User: The target is a DUF6504 domain-containing protein from Nocardioides, or possibly one domain of it.

Target sequence: MVRYDDPVEVRTGTGGQEGPAQFLWRGRLWKVKEVLERRSQELPRRELWRVAAGRGRLDQGGRPADVFELAHDLRVGRWQLLGAGSGVGE

Starting nanobody: EVQLVESGGGLVQPGRSLTLSCAASGFTSGWYQDGWYRQAPGKQRELVAAIAGEVPYYADSVKGRFTISRDNAKNSIYLQMNSLRPEDTALYYCARITFGPDSSTIVWGQGTQVTVSS

Co-folded model of the target and the binder:
Amino acid sequence: MVRYDDPVEVRTGTGGQEGPAQFLWRGRLWKVKEVLERRSQELPRRELWRVAAGRGRLDQGGRPADVFELAHDLRVGRWQLLGAGSGVGE
Amino acid sequence: EVQLVESGGGLVQPGRSLTLSCAASGFTSGWYQDGWYRQAPGKQRELVAAIAGEVPYYADSVKGRFTISRDNAKNSIYLQMNSLRPEDTALYYCARITFGPDSSTIVWGQGTQVTVSS
């Protein structure tokens, strides 16, 4: 897992209870296939999401380790990408 | 369909600043990203900066010197380029990527030349 601290634009699922569904990172769209883990962090206060995601038709399945870690700062409603699988950010 | 027209390129001395503008005409529904790309002679076109919603992205070579912004009321995208260097010399393109349910599409402008030279 390569570490980052990049702001990302995220669309969540419907109903307000669903996690990240799509995100834009480094000029590319990523579609969440599965939420692997969700946990709360108090310092700093945010929700952490570990997800499996692909690029749809531009990435025809990706690698088996296309895993991302996203953080949602609930105070300001902003998202950051904290981690991505090796080679995905290149 | 949207059309993009760049302006603001020119010849400037190293260390100076320049602002590129991209006027979008037409309407884009849905989720989209605007970006600035550049292509120097003999090199591949590279992403310089992008913006989606209020979230910008910058290539490492321009981070801290260039700022992308968008004015939704004017349907315009800007690139503020500070501390220009000769290696920033390139043809600069505006682009919009529209994300559909199954595919994405990209629209390019015609480009505006930026030349940084003594």
């Amino acid at each position: 897992m390569v570490r980052y601290d990049d702001p990302v634009e995220v669309r969540t699922g419907t109903g307000g209870q669903e996690g990240p569904a799509q995100f834009l990172w480094r000029g590319r769209l990523w579609k969440v296939k599965e939420v692997l883990e969700r946990r709360s962090q108090e310092l700093p206060r945010r929700e952490l999401w570990r997800v499996a995601a692909g690029r749809g038709r531009l990435d025809q399945g990706g690698r088996p380790a296309d895993v991302f870690e996203l953080a949602h700062d609930l105070r300001v409603g902003r998202w950051q990408l904290l981690g991505a699988g090796s080679g995905v950010g290149e | 369909e949207v059309q993009l027209v760049e302006s603001g390129g020119g010849l400037v001395q190293p260390g100076r600043s320049l602002t590129l503008s991209c006027a979008a005409s037409g309407f884009t529904s849905g989720w989209y990203q605007d970006g600035w790309y550049r292509q120097a002679p003999g090199k591949q076109r590279e992403l310089v900066a992008a913006i989606a919603g209020e979230v910008p992205y910058y290539a490492d070579s321009v981070k801290g010197r260039f700022t992308i912004s968008r004015d939704n009321a004017k349907n315009s995208i800007y690139l503020q380029m500070n501390s220009l260097r000769p290696e920033d010399t390139a043809l600069y393109y505006c682009a919009r990527i529209t994300f559909g349910p199954d595919s994405s599409t990209i629209v390019w402008g015609q480009g505006t030349q930026v030349t940084v030279s003594s």

What does the site look like?

Expert: It spans target strand residues E9, V10, R11, Q22, F23, L24, L29 and K31, and loop residues D6, P7, V8, R26 and G27. Numbering is sequential along each chain, with no antibody scheme. The starting nanobody has no reliable placement on the target. All structures and binding effects here, however plausible, are computed rather than measured.

User: Tell me whether the nanobody gains or loses affinity with A to G at position 52 and Y to F at position 57, both in CDR2.

Expert: Neither old residue has dependable contacts. The mutant gains predicted affinity and becomes the baseline. G52 grazes target E9 and L24, while F57 rests against target R26. Shedding a methyl and a hydroxyl may let CDR2 settle closer, though either replacement could be responsible.

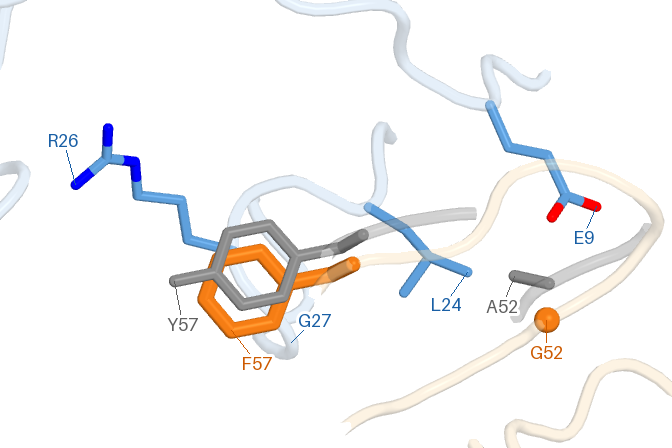
A to G at position 52 and Y to F at position 57 near target E9, L24, R26 and G27, with old side chains gray, new ones orange and target residues blue. Only one of the repeated predictions is pictured each time, with dashes for its possible hydrogen bonds; only those that persist from model to model count as bonds in the text.

User: Does the binder become less sticky with V to M at position 55 and P to T at position 56?

Expert: In CDR2, V55 lies against target P7 and V8, while P56 makes no lasting contact. Yes, it is predicted to be less sticky, so the baseline stays. No reliable placement emerges. Losing proline's rigidity might loosen the loop, but that replacement is not isolated.

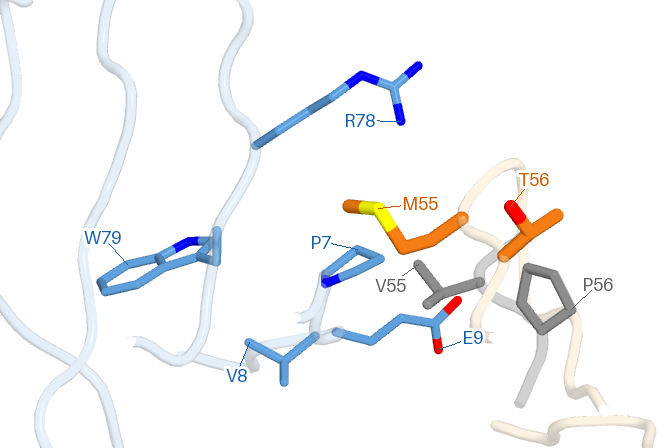
V to M at position 55 and P to T at position 56, near target P7, V8 and E9.

User: What happens to affinity with Q to M at position 33, E to V at position 54 and V to M at position 55?

Expert: Q33, in CDR1, touches target G27 and hydrogen-bonds to its backbone. E54 grazes target E9, and V55 meets target P7 and V8. Predicted affinity falls, and the baseline stands. The mutant cannot be placed confidently, so contacts do not explain why.

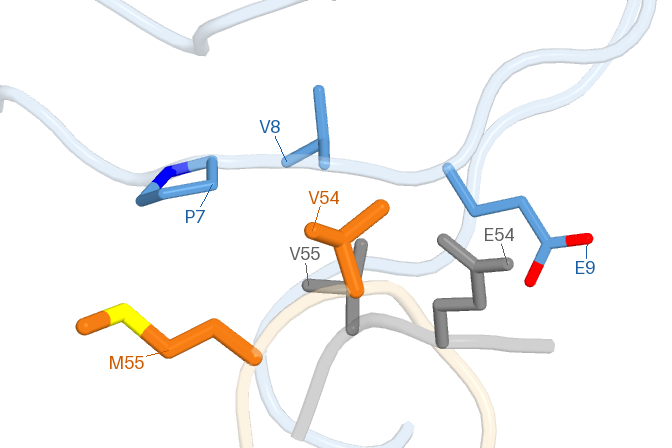
E to V at position 54 and V to M at position 55, near target P7, V8 and E9.

User: How do W to L at position 31, Q to N at position 33 and F to D at position 57 change affinity?

Expert: W31, in CDR1, hydrogen-bonds to target E9 and lies against E9, R11, Q22, F23, L24 and L29. Q33 bonds to target G27, and F57 meets target R26. The replacements are predicted to lower affinity sharply and are dropped. Docking becomes uncertain, plausibly because leucine lacks tryptophan's broad ring and hydrogen-bond donor, while aspartate removes another aromatic surface.

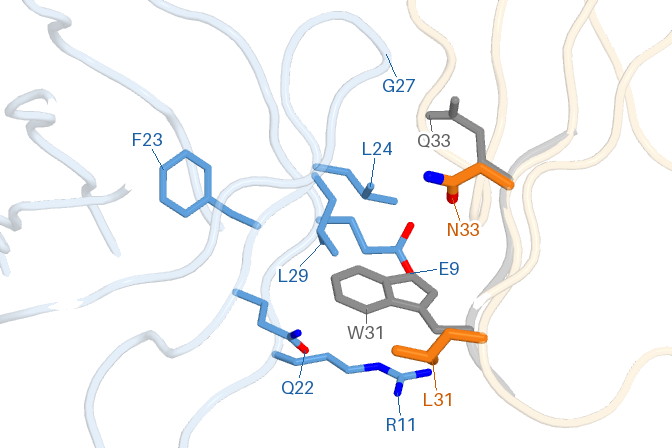
W to L at position 31 and Q to N at position 33, overlaid on the baseline pose near target E9, L24 and G27.

User: Is the mutant with Q to M at position 33, G to K at position 53 and V to M at position 55 stronger or weaker than the baseline?

Expert: The backbone of G53, in CDR2, hydrogen-bonds to target E9, while Q33 and V55 meet target G27, P7 and V8. The mutant is predicted to be far stronger and becomes the baseline. M33 contacts target L24 and G27, K53 keeps the backbone bond, and M55 touches target P7. Binder W31 now reaches target V10, and CDR3 residues F99 and G100 gain backbone hydrogen bonds to target R11. Methionine may suit the nonpolar L24, and lysine the acidic E9, but credit belongs to the combination.

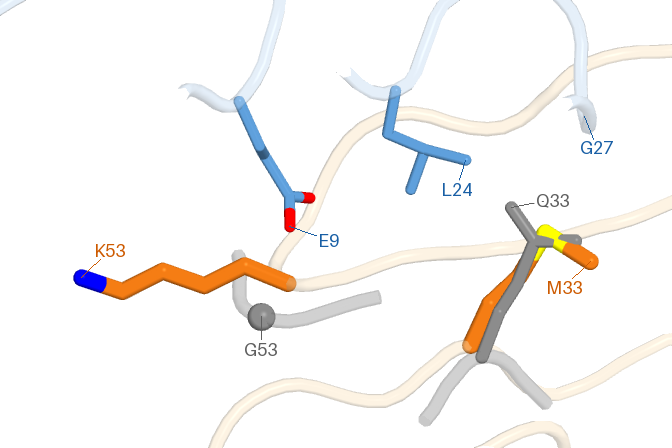
Q to M at position 33 and G to K at position 53, near target E9, L24 and G27.

User: Tell me whether affinity is gained or lost with M to L at position 33, G to D at position 100 and P to E at position 101.

Expert: M33 touches target L24 and G27, G100 has backbone bonds to target R11 and Q22, and P101 leans on target R11. Much predicted affinity is lost, so the baseline stays. The binder shifts: L33 meets target L24, R28 and L29, D100 grazes target Q22 and K31, and E101 forms a backbone bond to that K31. Binder E54 and M55 gain backbone bonds to target E9, but W31 loses its bond there, and F99 loses its bond to target R11 and its packing against L24. Replacing glycine and proline may reshape CDR3.

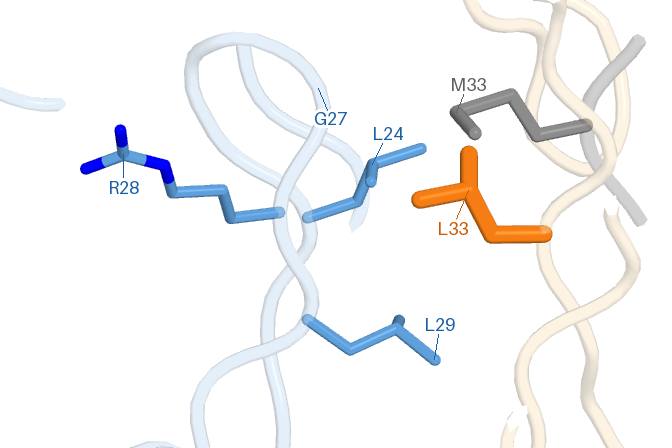
M to L at position 33, near target L24, G27, R28 and L29.

User: With G to A at position 52 and M to V at position 55, does the binder become less sticky?

Expert: G52 skims target E9 and L24, and M55 touches target P7. Yes, it is far less sticky in the prediction, and neither reversion is kept. No dependable pose remains. Since earlier designs dock with V55, crowding by the extra methyl at 52 is a reasonable, unproven explanation.

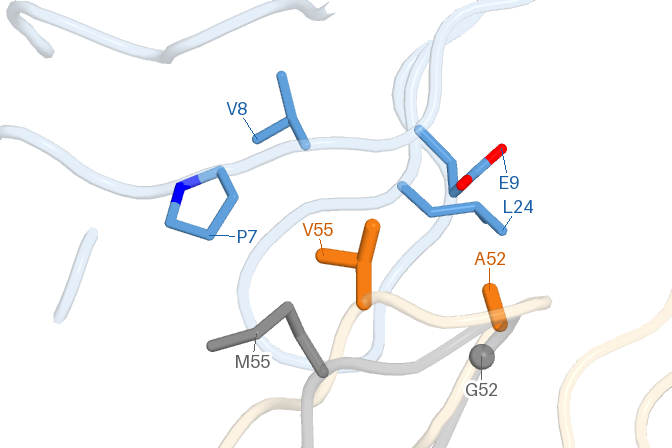
G to A at position 52 and M to V at position 55, near target P7, E9 and L24.

User: What happens to affinity with E to L at position 54 and F to L at position 99?

Expert: E54 brushes target E9 and R78. F99 covers target L24 and L29 and has a backbone bond to target R11. Computed affinity falls steeply, leaving the baseline unchanged. The placement is unreliable, perhaps because leucine covers those target leucines less well than a ring, though position 54 may contribute.

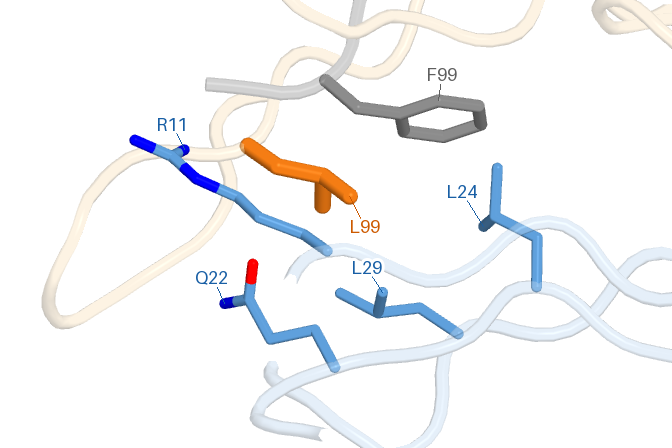
F to L at position 99, near target R11, Q22, L24 and L29.

User: How do K to G at position 53, F to Y at position 57 and P to D at position 101 change affinity?

Expert: K53 has a backbone bond to target E9, F57 meets target R26, and P101 meets target R11. The replacements are expected to lower affinity greatly and are discarded. No convincing complex forms. Two of them undo parts of earlier gains, and losing proline may also loosen CDR3.

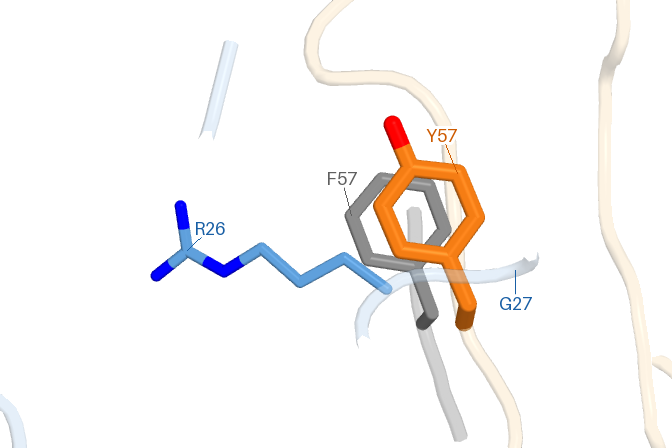
F to Y at position 57, near target R26 and G27.

User: Is the binder stronger or weaker with K to H at position 53 and S to M at position 104?

Expert: K53 bonds to target E9, and S104, in CDR3, just reaches target L29. Modelled binding is far weaker, so the baseline holds. H53 keeps the backbone bond and M104 meets target R57, but W31 loses target V10 and P101 loses target R11. Less positive charge at 53, or added bulk at 104, could be responsible.

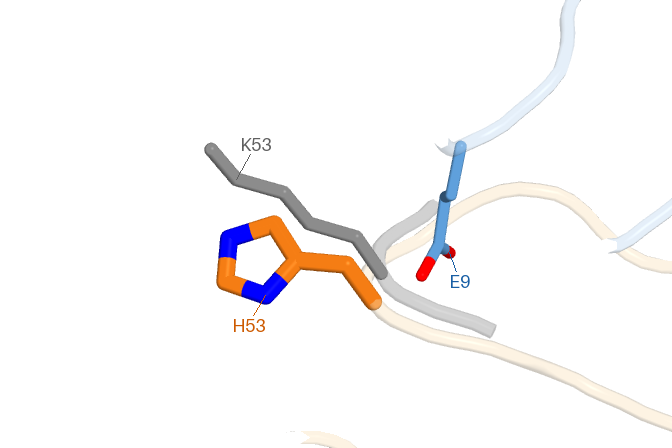
K to H at position 53, near target E9.

User: Tell me whether the binder gains or loses affinity with W to Q at position 31 and K to D at position 53.

Expert: Both old residues hydrogen-bond to target E9, and W31 spreads across the target's strands. The mutant loses much of its predicted affinity and is set aside. It has no trustworthy pose. Removing the large ring probably costs packing, and aspartate may repel target E9.

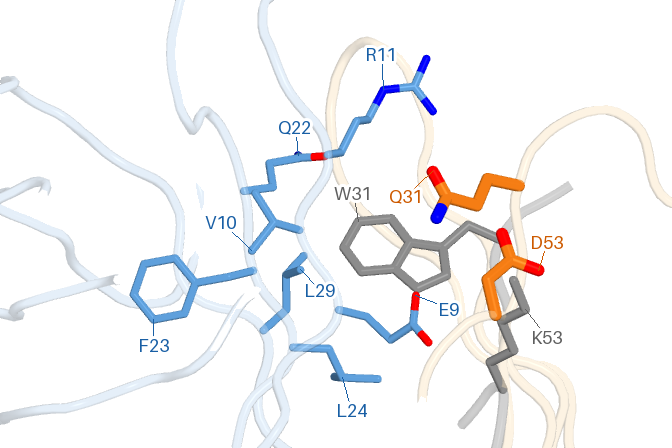
W to Q at position 31 and K to D at position 53, near target E9, R11, L24 and L29.

User: Does it become less sticky with F to M at position 99 and G to V at position 100?

Expert: Both old residues have backbone bonds to target R11. F99 also covers target L24 and L29, and G100 bonds to target Q22. Yes, it is predicted to be much less sticky, and the baseline remains. Its position becomes uncertain. Methionine lacks the flat ring, and branched valine may resist a backbone shape that glycine allows.

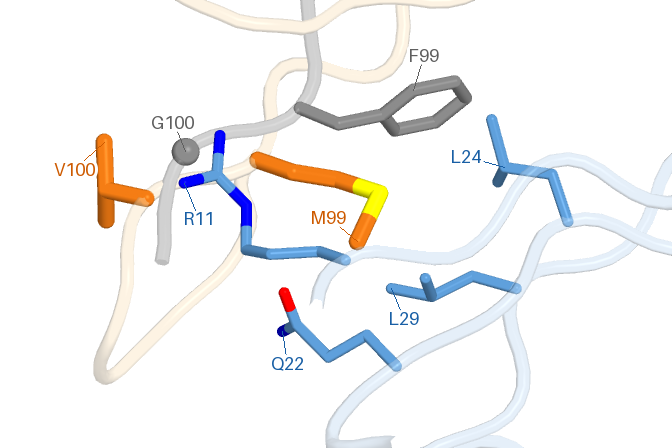
F to M at position 99 and G to V at position 100, near target R11, Q22, L24 and L29.

User: What happens to affinity with E to V at position 54 and I to T at position 106?

Expert: E54 only brushes target E9 and R78, and I106, in CDR3, has no persistent contact. Predicted affinity rises, making this the baseline. V54 nestles against target P7, V8 and E9, while T106 stays uninvolved at the interface. M55 gains target D6, and W31 loses target V10. Trading a negative charge beside target E9 for nonpolar packing likely helps, though T106 could act indirectly. V54 also appears in an earlier losing mutant, so context seems to matter.

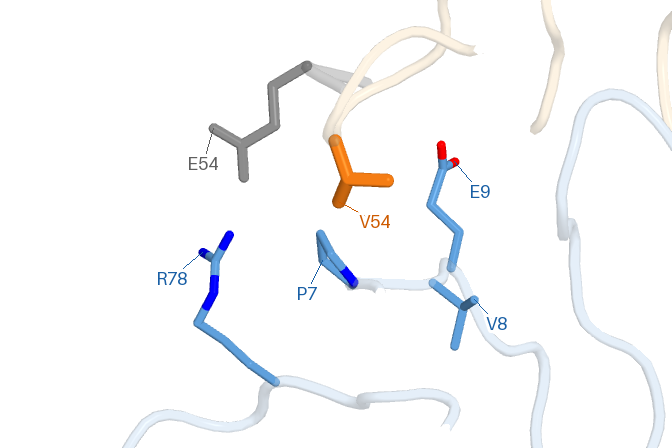
E to V at position 54, near target P7, V8, E9 and R78.

User: How do Y to S at position 58 and S to T at positions 103 and 104 change affinity?

Expert: Y58 in CDR2 and S103 in CDR3 lack stable contacts, and S104 grazes target L29. Predicted affinity is about unchanged, so the baseline stays. The new residues are similarly peripheral, which may explain the tolerance. Binder K63 nears the like-charged target R26 and G100 loses its bond to target Q22, without evident net cost.

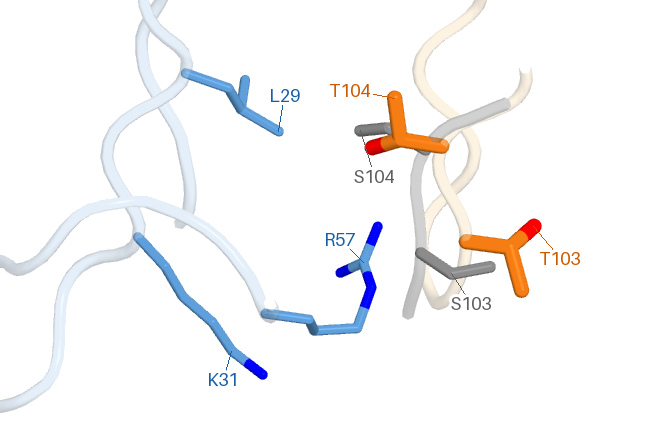
S to T at positions 103 and 104, near target L29, K31 and R57.

User: Is the mutant with I to T at position 97 and S to T at position 104 stronger or weaker?

Expert: I97, in CDR3, has no regular target partner, and S104 skims target L29. The mutant is predicted to be about on par with the baseline, which is retained. T97 adds no contact, and T104 keeps the light touch. G100 again loses its bond to target Q22, suggesting that bond is dispensable.

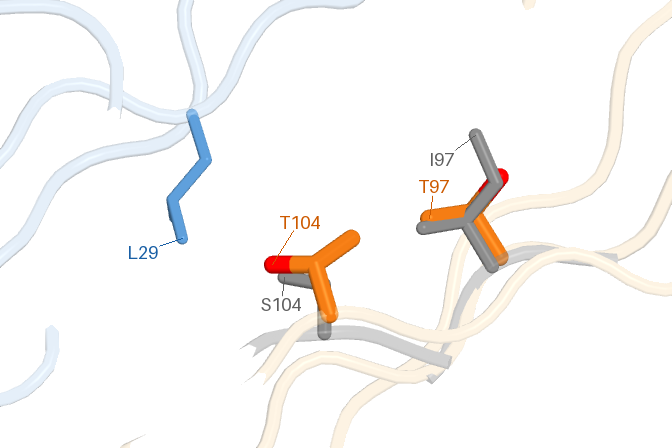
I to T at position 97 and S to T at position 104, near target L29.

User: Tell me whether affinity is gained or lost with K to N at position 53, F to M at position 57 and F to D at position 99.

Expert: K53 bonds to and lies against target E9, F57 meets target R26, and F99 engages target R11, L24 and L29. The predicted loss is large, and the mutant is dropped. It cannot be docked reliably. A charge against the target leucines is probably costly, although all three replacements may contribute.

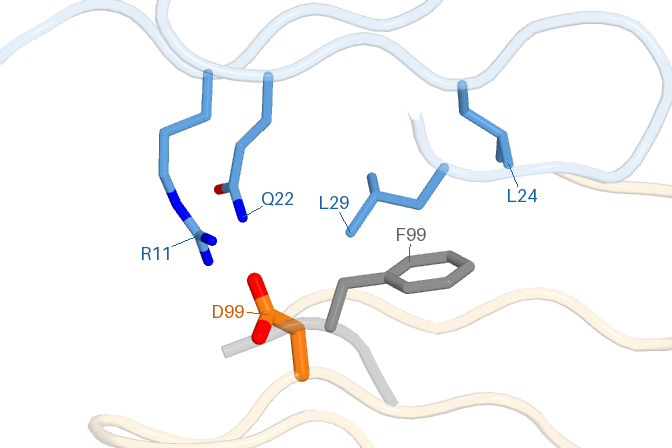
F to D at position 99, overlaid on the baseline pose near target R11, Q22, L24 and L29.

User: Which design is best overall?

Expert: The one carrying M33, G52, K53, V54, M55, F57 and T106. It is predicted to bind far better than the start, with moderate confidence in its interface.

Its sequence: EVQLVESGGGLVQPGRSLTLSCAASGFTSGWYMDGWYRQAPGKQRELVAAIGKVMPFYADSVKGRFTISRDNAKNSIYLQMNSLRPEDTALYYCARITFGPDSSTTVWGQGTQVTVSS

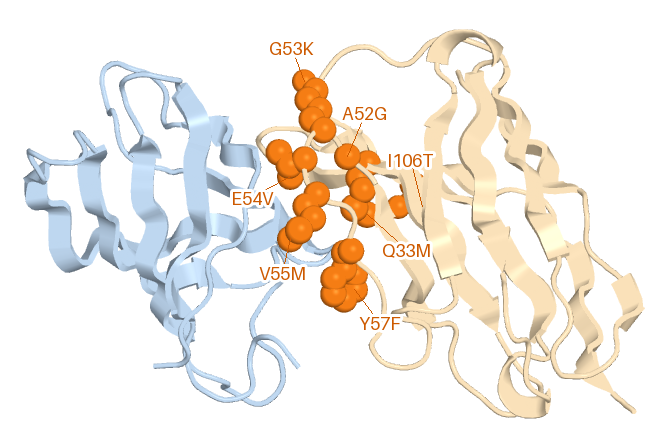
The final complex, target pale blue and binder pale orange, with side chains that differ from the start as orange spheres.

User: What does this target want from a binder?

Expert: The predictions favor aromatic rings at binder positions 31 and 99 over target L24 and L29, with W31 also hydrogen-bonding to target E9, and F57 against target R26. Nonpolar side chains surround these: M33 by target L24 and G27, framework L47 by target G27, and V54 and M55 along target D6 to E9. They also favor tiny G52, positive K53 with its backbone bond to target E9, and G100 followed by P101, which may position the CDR3 backbone to bond with target R11.

Binder positions 58, 97, 103 and 104 tolerate the small polar replacements tried. Because replacements come in groups, individual preferences remain inferences, but the predictions argue against removing the interface rings, enlarging either glycine, or placing acidic side chains at 53 or 99 to 101.